# Designing a minibinder against an actinomycete heme peroxidase

Our target is a heme peroxidase from Actinomycetes, or possibly a single domain of that enzyme. The site we are looking at brings together a helix near the start of the chain, the stretch just after it, and the end of a helix much later in the sequence.

Here is the target: MSENVHRLLVAWEALGNPDRWFRPEGYHQGLTLCIIDAIQSTGSHYNSVRKVVGRYREYRGDAAITDGTTELLATFDALGGVEPWAREIGNQRPASTRKGAALKAAVIQQVARNLHDDGVRTTGDLQVRGALEPNNEALRLATKKLWTGVEAQSSGVTWHYALMLAGLPGVKADRMVLRFVSRALNGVEVSPEYAASLVRDAAKLMGVSATDLDHAIWRKESGRPVSVDPEDEQQPVLEESDGREAGNR

And here is our starting design, a 69-residue minibinder with three helices: MSLFEILYEQFLEELERKGLENLPEEELFEEFKKFYRRFEKENFGEEKMSEEFMKILFKNYLRERRKNR

Folding the sequences together gives this model.
Amino acid sequence: MSENVHRLLVAWEALGNPDRWFRPEGYHQGLTLCIIDAIQSTGSHYNSVRKVVGRYREYRGDAAITDGTTELLATFDALGGVEPWAREIGNQRPASTRKGAALKAAVIQQVARNLHDDGVRTTGDLQVRGALEPNNEALRLATKKLWTGVEAQSSGVTWHYALMLAGLPGVKADRMVLRFVSRALNGVEVSPEYAASLVRDAAKLMGVSATDLDHAIWRKESGRPVSVDPEDEQQPVLEESDGREAGNR
Amino acid sequence: MSLFEILYEQFLEELERKGLENLPEEELFEEFKKFYRRFEKENFGEEKMSEEFMKILFKNYLRERRKNR
């Protein structure tokens, strides 16, 4: 409906000018880096996430960019488990603010194990499982549960982000997108299919890809900055919380 | 028919009817704003979109117009 598309365009002002939107390049051939980046991203400065990704790349060399769940799990085995992996590659950040919360490294391992054991080993596997066609819905939801069933991952925020980092195009009409659309429609709830159609139409009107609008909505709804402030990208790394990243090699 | 197609066709028709197709971009944008405010009022009852966002729509209209040469 044309009125609902217009309401979505009015709500678009919360996302700002598309020319300034942050657009991560992603890891279209590296399921490991998608998992690491997505899970490390919650409650963390962007630079802290980049340092964990960087240490994994240093550890695995050129192979890091294509590593999947098989290789990621092998790094946990080689280093001797979650704690040594957190010291060498990851960090000491907990997965949530709950007392006794597991390290993010433990969540990374468990997500990788769940996906791996179900046959999701590469970004190609994830893209098939996450495909947005209606006849894939049951498989997509079952695969999503392998991720969202892990500690601190139940909201689906990191799942959505992992799909984007893996290069899955289109509107992932998950909780974040549905919430934004419903708010634009004054609280009216709509089907995922209809919400996706509204987002696609709005993207066309504003001359952006539906994929980029999906990402901008996700950033807004997950509490992340939608736009990149150039000054924030130049800030020095906060050192004492991630001292392992200060390598001289 | 999408909202984009409706707006594109109606604005193009208005420009043709008024003989305004060849205005400089700044003046063409002033015509677009008048058209869009009228469209909003007639179809949605209130003026809601900011001028900044109308300019984004207008720039996209210009890109699509070039594709149809």

Every structure is generated by a model, and every effect on binding is predicted by scoring those interfaces, so nothing here is measured.

At the start, the binder's first helix lies against target residues that include H6, K204 and L205. Its second helix also meets H6, the following loop reaches L9, V10 and E13, and its third helix runs from W12 across to M206 and G207. We compare each trial with the best design so far, which we call the reference.

## The third helix and the loop before it

Trial 1 makes four mutations in the binder, F44L, F53H, I56T and N60S, and predicted binding is far weaker. In the reference, F44 on the second helix rests on the target's S2, E3 and H6. On the third helix, F53 covers the target's W12, E13, G16 and M206, I56 leans on M206, and N60 hydrogen-bonds to the backbone of K204 and L205.

The variant cannot be placed on the target with confidence. Each replacement is smaller or more polar, so plausibly the fit loosens, but we cannot single out one mutation. We keep the starting design.

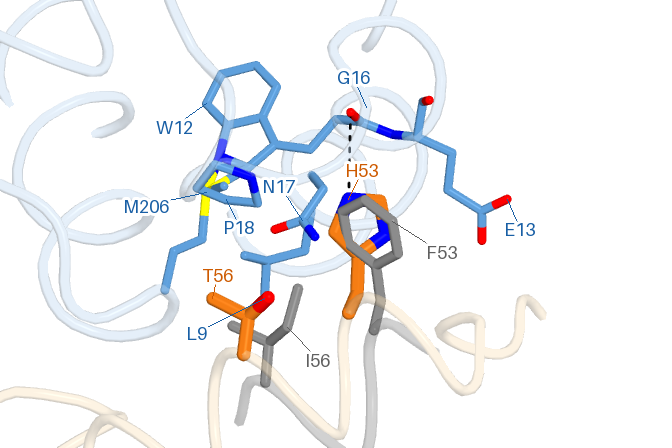
F53H and I56T near the target's W12, E13 and M206, with old side chains in gray, new ones in orange and target residues in blue. Throughout, dashed lines are the polar contacts of just the one model drawn; only those that persist from model to model count as bonds in the text.

Trial 2 takes us into the binder's loop with S50V, and predicted affinity is much lower. S50 hydrogen-bonds to the target's E13 through both its backbone and its side chain. Valine has no hydroxyl to offer that carboxylate, and its branching may also disturb the loop. No reliable pose emerges, which suggests that this small polar anchor matters.

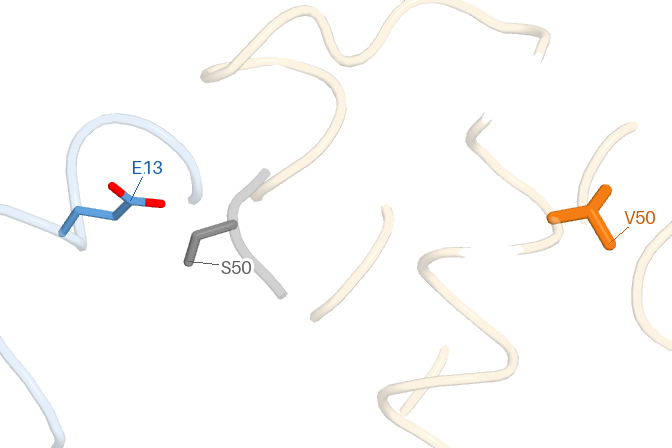
S50V beside the target's E13, with the variant laid onto the earlier design's pose.

In trial 3 we have L57I, on the third helix, and the design is far superior by the score. Leucine touches the target's L205, while isoleucine touches both L205 and M206. Notice that these side chains are isomers: only the branch point moves, and the new shape seems to suit this hydrophobic patch.

There are shifts elsewhere, too. The binder's E5 gains a salt bridge with the target's K204, while its L3 loses touch with S2 and its Y36 loses a hydrogen bond to H6. Some of the gain may therefore come from the whole binder settling differently. We carry I57 forward in the new reference.

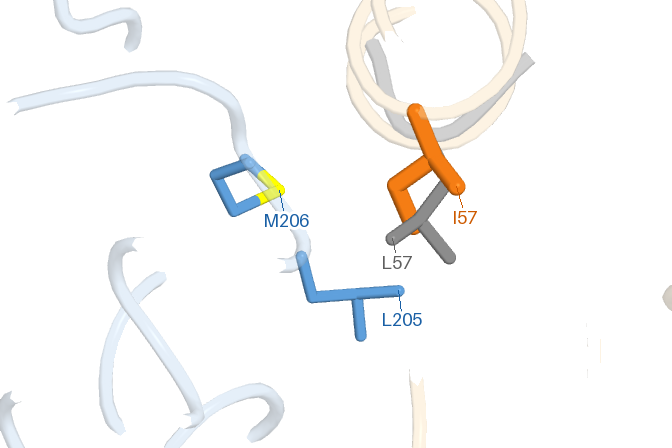
L57I next to the target's L205 and M206.

Trial 4 is F53V, one turn back along that helix, and predicted binding is essentially unchanged. Valine keeps the contacts with the target's W12 and M206 but gives up E13 and G16. Meanwhile, the binder's M49 picks up the target's H6 and V10, which may compensate. An aromatic ring is apparently optional here, but with no clear gain, the reference retains F53.

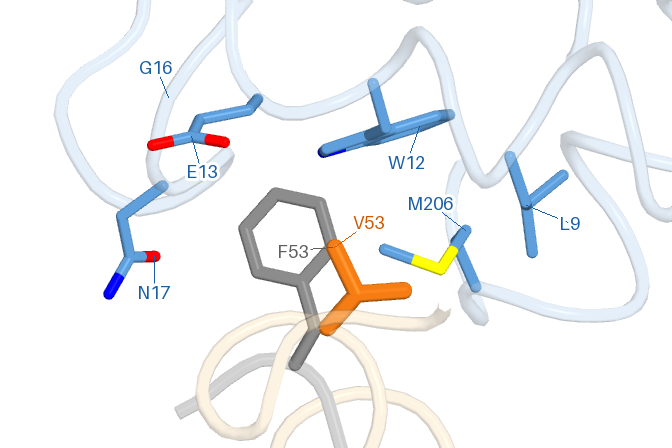
F53V among the target's W12, E13, G16 and M206.

## The side facing the target's H6

With F44L alone, trial 5 gives much weaker predicted binding. The phenylalanine lies across the target's S2, E3 and H6, and with leucine there is no dependable pose. Leucine is hydrophobic too, so we infer that the ring's breadth or flat shape matters. This mutation could by itself account for trial 1, although that does not clear the other three.

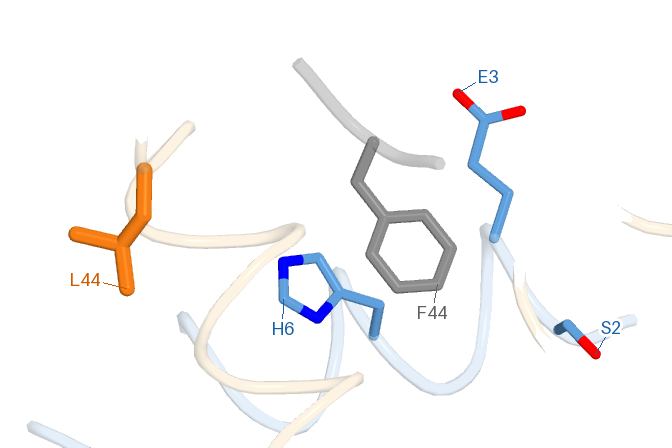
F44L near the target's S2, E3 and H6, with the variant superimposed on the earlier design's pose.

Trial 6 brings Y36F, also on the second helix, and predicted affinity is higher. By now Y36 only grazes the target's H6, and phenylalanine makes no consistent contact with the target, so the contacts don't explain the gain. Perhaps a hydroxyl that has lost its hydrogen-bond partner is better removed. F36 joins I57 in the reference.

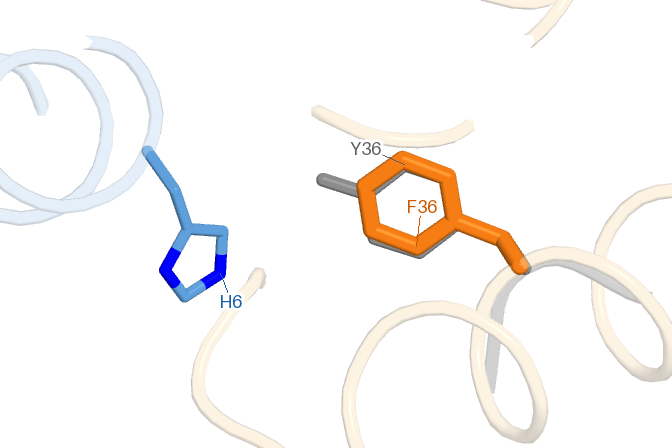
Y36F and the target's H6.

## Around the target's L205 and M206

Trial 7 moves to the binder's first helix with F4W, and the result is inferior by the score. Both rings sit against the target's K204 and L205, so the contacts offer no obvious cause. The larger indole may simply fit less comfortably in the same space. We stay with F4.

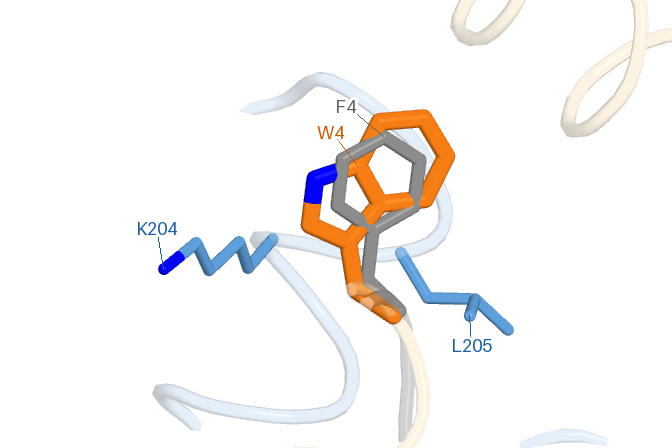
F4W against the target's K204 and L205.

For trial 8 the mutation is I57Y, and predicted binding is greatly reduced. Isoleucine nestles against the target's L205 and M206, whereas the tyrosine variant has no pose we can trust. A long, rigid ring with a polar tip probably cannot fit there. Taken with trial 3, this suggests that position 57 is sensitive to shape and suits a compact, branched side chain.

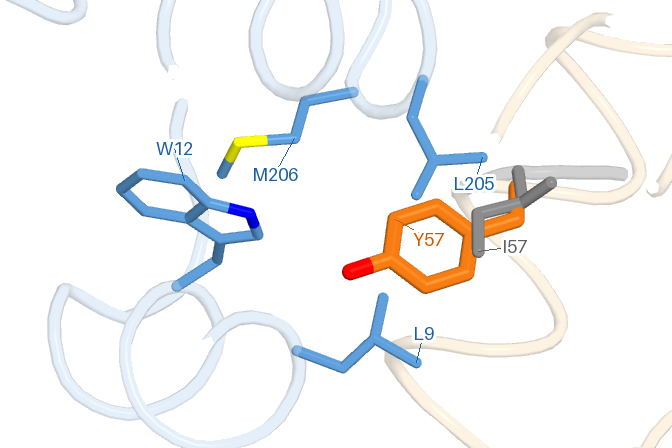
I57Y with the target's L9, W12, L205 and M206.

Trial 9, R63Y, lies farther along the third helix, and predicted affinity drops sharply. R63 only brushes the target's M206 and G207, yet the variant cannot be confidently positioned. Such light contact doesn't explain so large an effect. The ring might crowd the edge of the site, or the arginine's charge might matter, but both are guesses. The reference keeps R63.

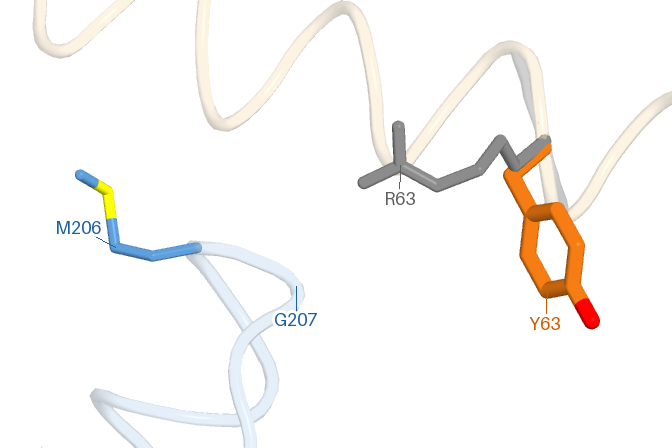
R63Y near the target's M206 and G207, with the variant laid onto the earlier design's pose.

## Along the target's first helix and just beyond

Trial 10 introduces E40P, and the design is far inferior by the score. The binder's E40 rests against the target's H6 and hydrogen-bonds to it. Proline cannot make that bond, and it lacks the backbone NH that a helix relies on, so it may also distort the second helix. With no reliable pose, we cannot separate these effects.

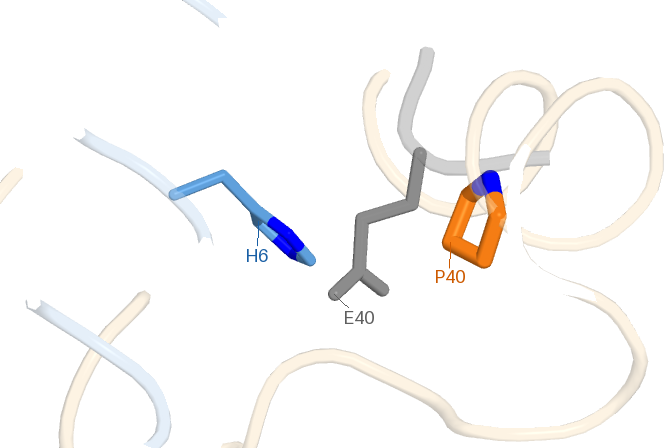
E40P beside the target's H6, with the variant placed on the earlier design's pose.

In trial 11 we test F53H on its own, and predicted binding is much weaker. Histidine still touches the target's E13 and M206, but it loses W12 and G16. Remember that valine is smaller, yet keeps W12 and is tolerated. The likely problem is therefore a polar ring in a largely hydrophobic spot.

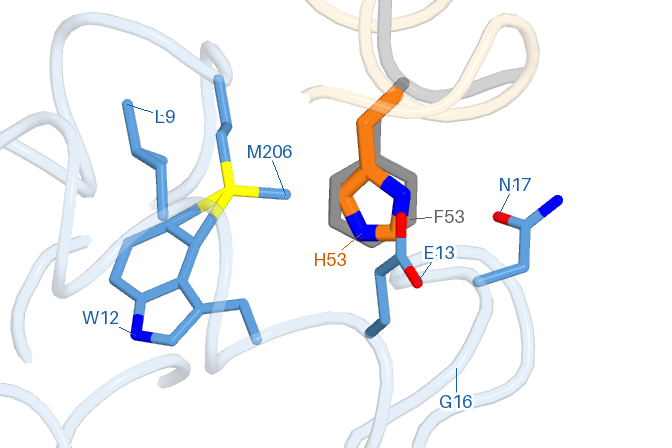
F53H among the target's W12, E13, G16 and M206.

Trial 12 puts F53A at the same position, and predicted affinity is lower. Alanine hardly reaches the target's E13 and M206 and loses W12 and G16 altogether. Next door, the binder's E52 also loses a hydrogen bond to the target's N17.

Now put the variants side by side. Phenylalanine and valine come out about level, alanine falls behind, and histidine falls far behind. We infer that position 53 needs enough nonpolar bulk to reach W12, and that polarity costs more than a gap does. F53 stays.

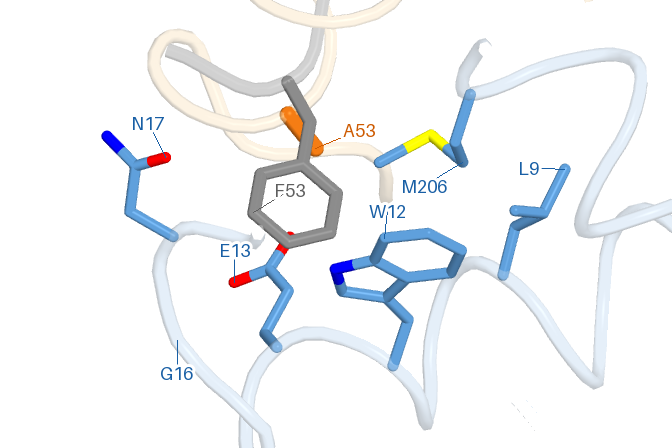
F53A with the target's W12, E13, N17 and M206.

Trial 13 is F44Q, and predicted binding is heavily reduced. A flexible, polar side chain replaces the ring lying on the target's S2, E3 and H6, and no convincing pose remains. Glutamine could in principle hydrogen-bond to these residues, but neither it nor leucine substitutes for phenylalanine. That strengthens the case for an aromatic face here.

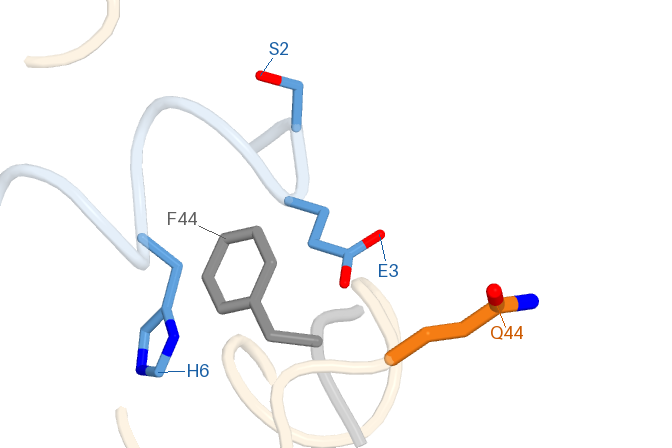
F44Q near the target's S2, E3 and H6, with the variant overlaid on the earlier design's pose.

With E52Q, on the third helix, trial 14 is inferior by the score. The binder's E52 hydrogen-bonds to the target's N17 and forms a salt bridge with R20. Glutamine has nearly the same shape but no charge, and it keeps only a faint touch on N17. The negative charge is probably what helps, and we keep it.

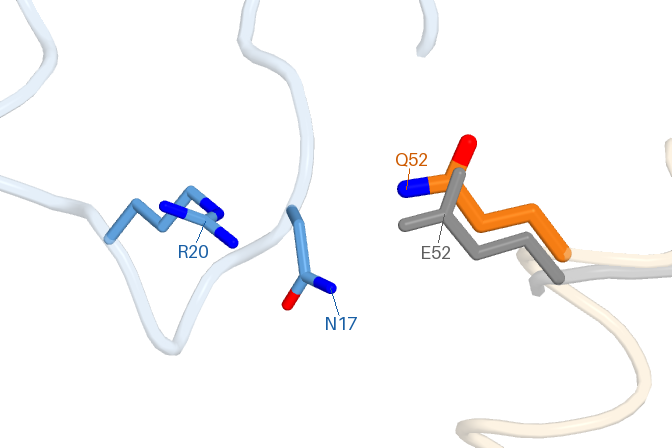
E52Q beside the target's N17 and R20.

Trial 15 combines E46K, K48V and M49N in the loop with K59R on the third helix, and predicted binding is improved. K46 rests on the target's H6, where glutamate had no lasting contact. V48 also meets H6, where lysine lay on V10. N49 trades methionine's packing on L9 for hydrogen bonds to the backbone of L9 and to E13. R59 just brushes the target's D19, where lysine made no steady contact.

The loop may benefit from extra cover over H6 and another polar partner for E13, but no variant isolates any of these mutations. We carry all four forward.

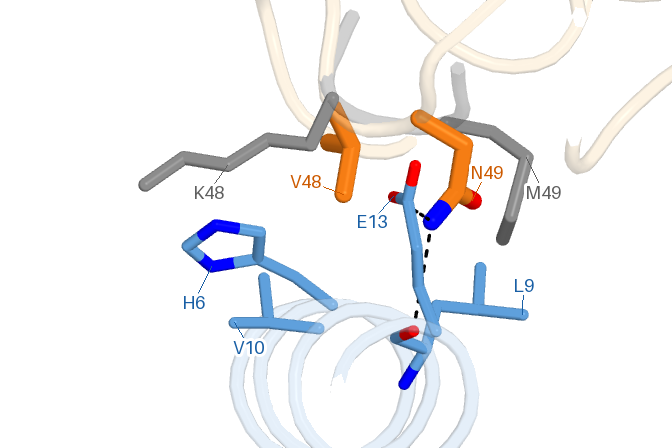
M49N and K48V along the target's H6, L9, V10 and E13.

## What this surface asks of a binder

The design from trial 15 is our overall best, with L57I, Y36F, E46K, K48V, M49N and K59R. It is far superior to the start by the score, and its interface is predicted with confidence.

Here is its sequence: MSLFEILYEQFLEELERKGLENLPEEELFEEFKKFFRRFEKENFGKEVNSEEFMKIIFRNYLRERRKNR

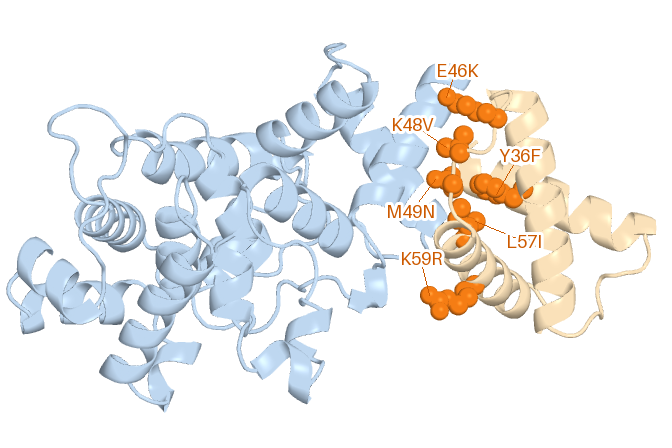
The whole final complex, with the target in pale blue, the binder in pale orange and the side chains that differ from the start as orange spheres.

So what do the predictions favor? First, well-fitted hydrophobic side chains: isoleucine at binder position 57 against the target's L205, phenylalanine or valine at 53 against W12 and M206, and phenylalanine at 4 against K204 and L205. They also favor phenylalanine at 44, which in the final model lies on the target's V5, H6 and L9, and at 36, away from direct contact.

Second, they favor polar partners around that packing, above all the binder's S50 on the target's E13. Glutamate is preferred to glutamine at 52, although its contacts do not persist in the final model. That model also has the binder's N49 bonded to E13, its N60 to the backbone of K204 and L205, and its E5 paired with K204, though none is tested alone.

Finally, the predictions argue against larger rings at binder positions 4 and 57, tyrosine at 63, histidine or alanine at 53, proline at 40, and giving up either the ring at 44 or the serine at 50.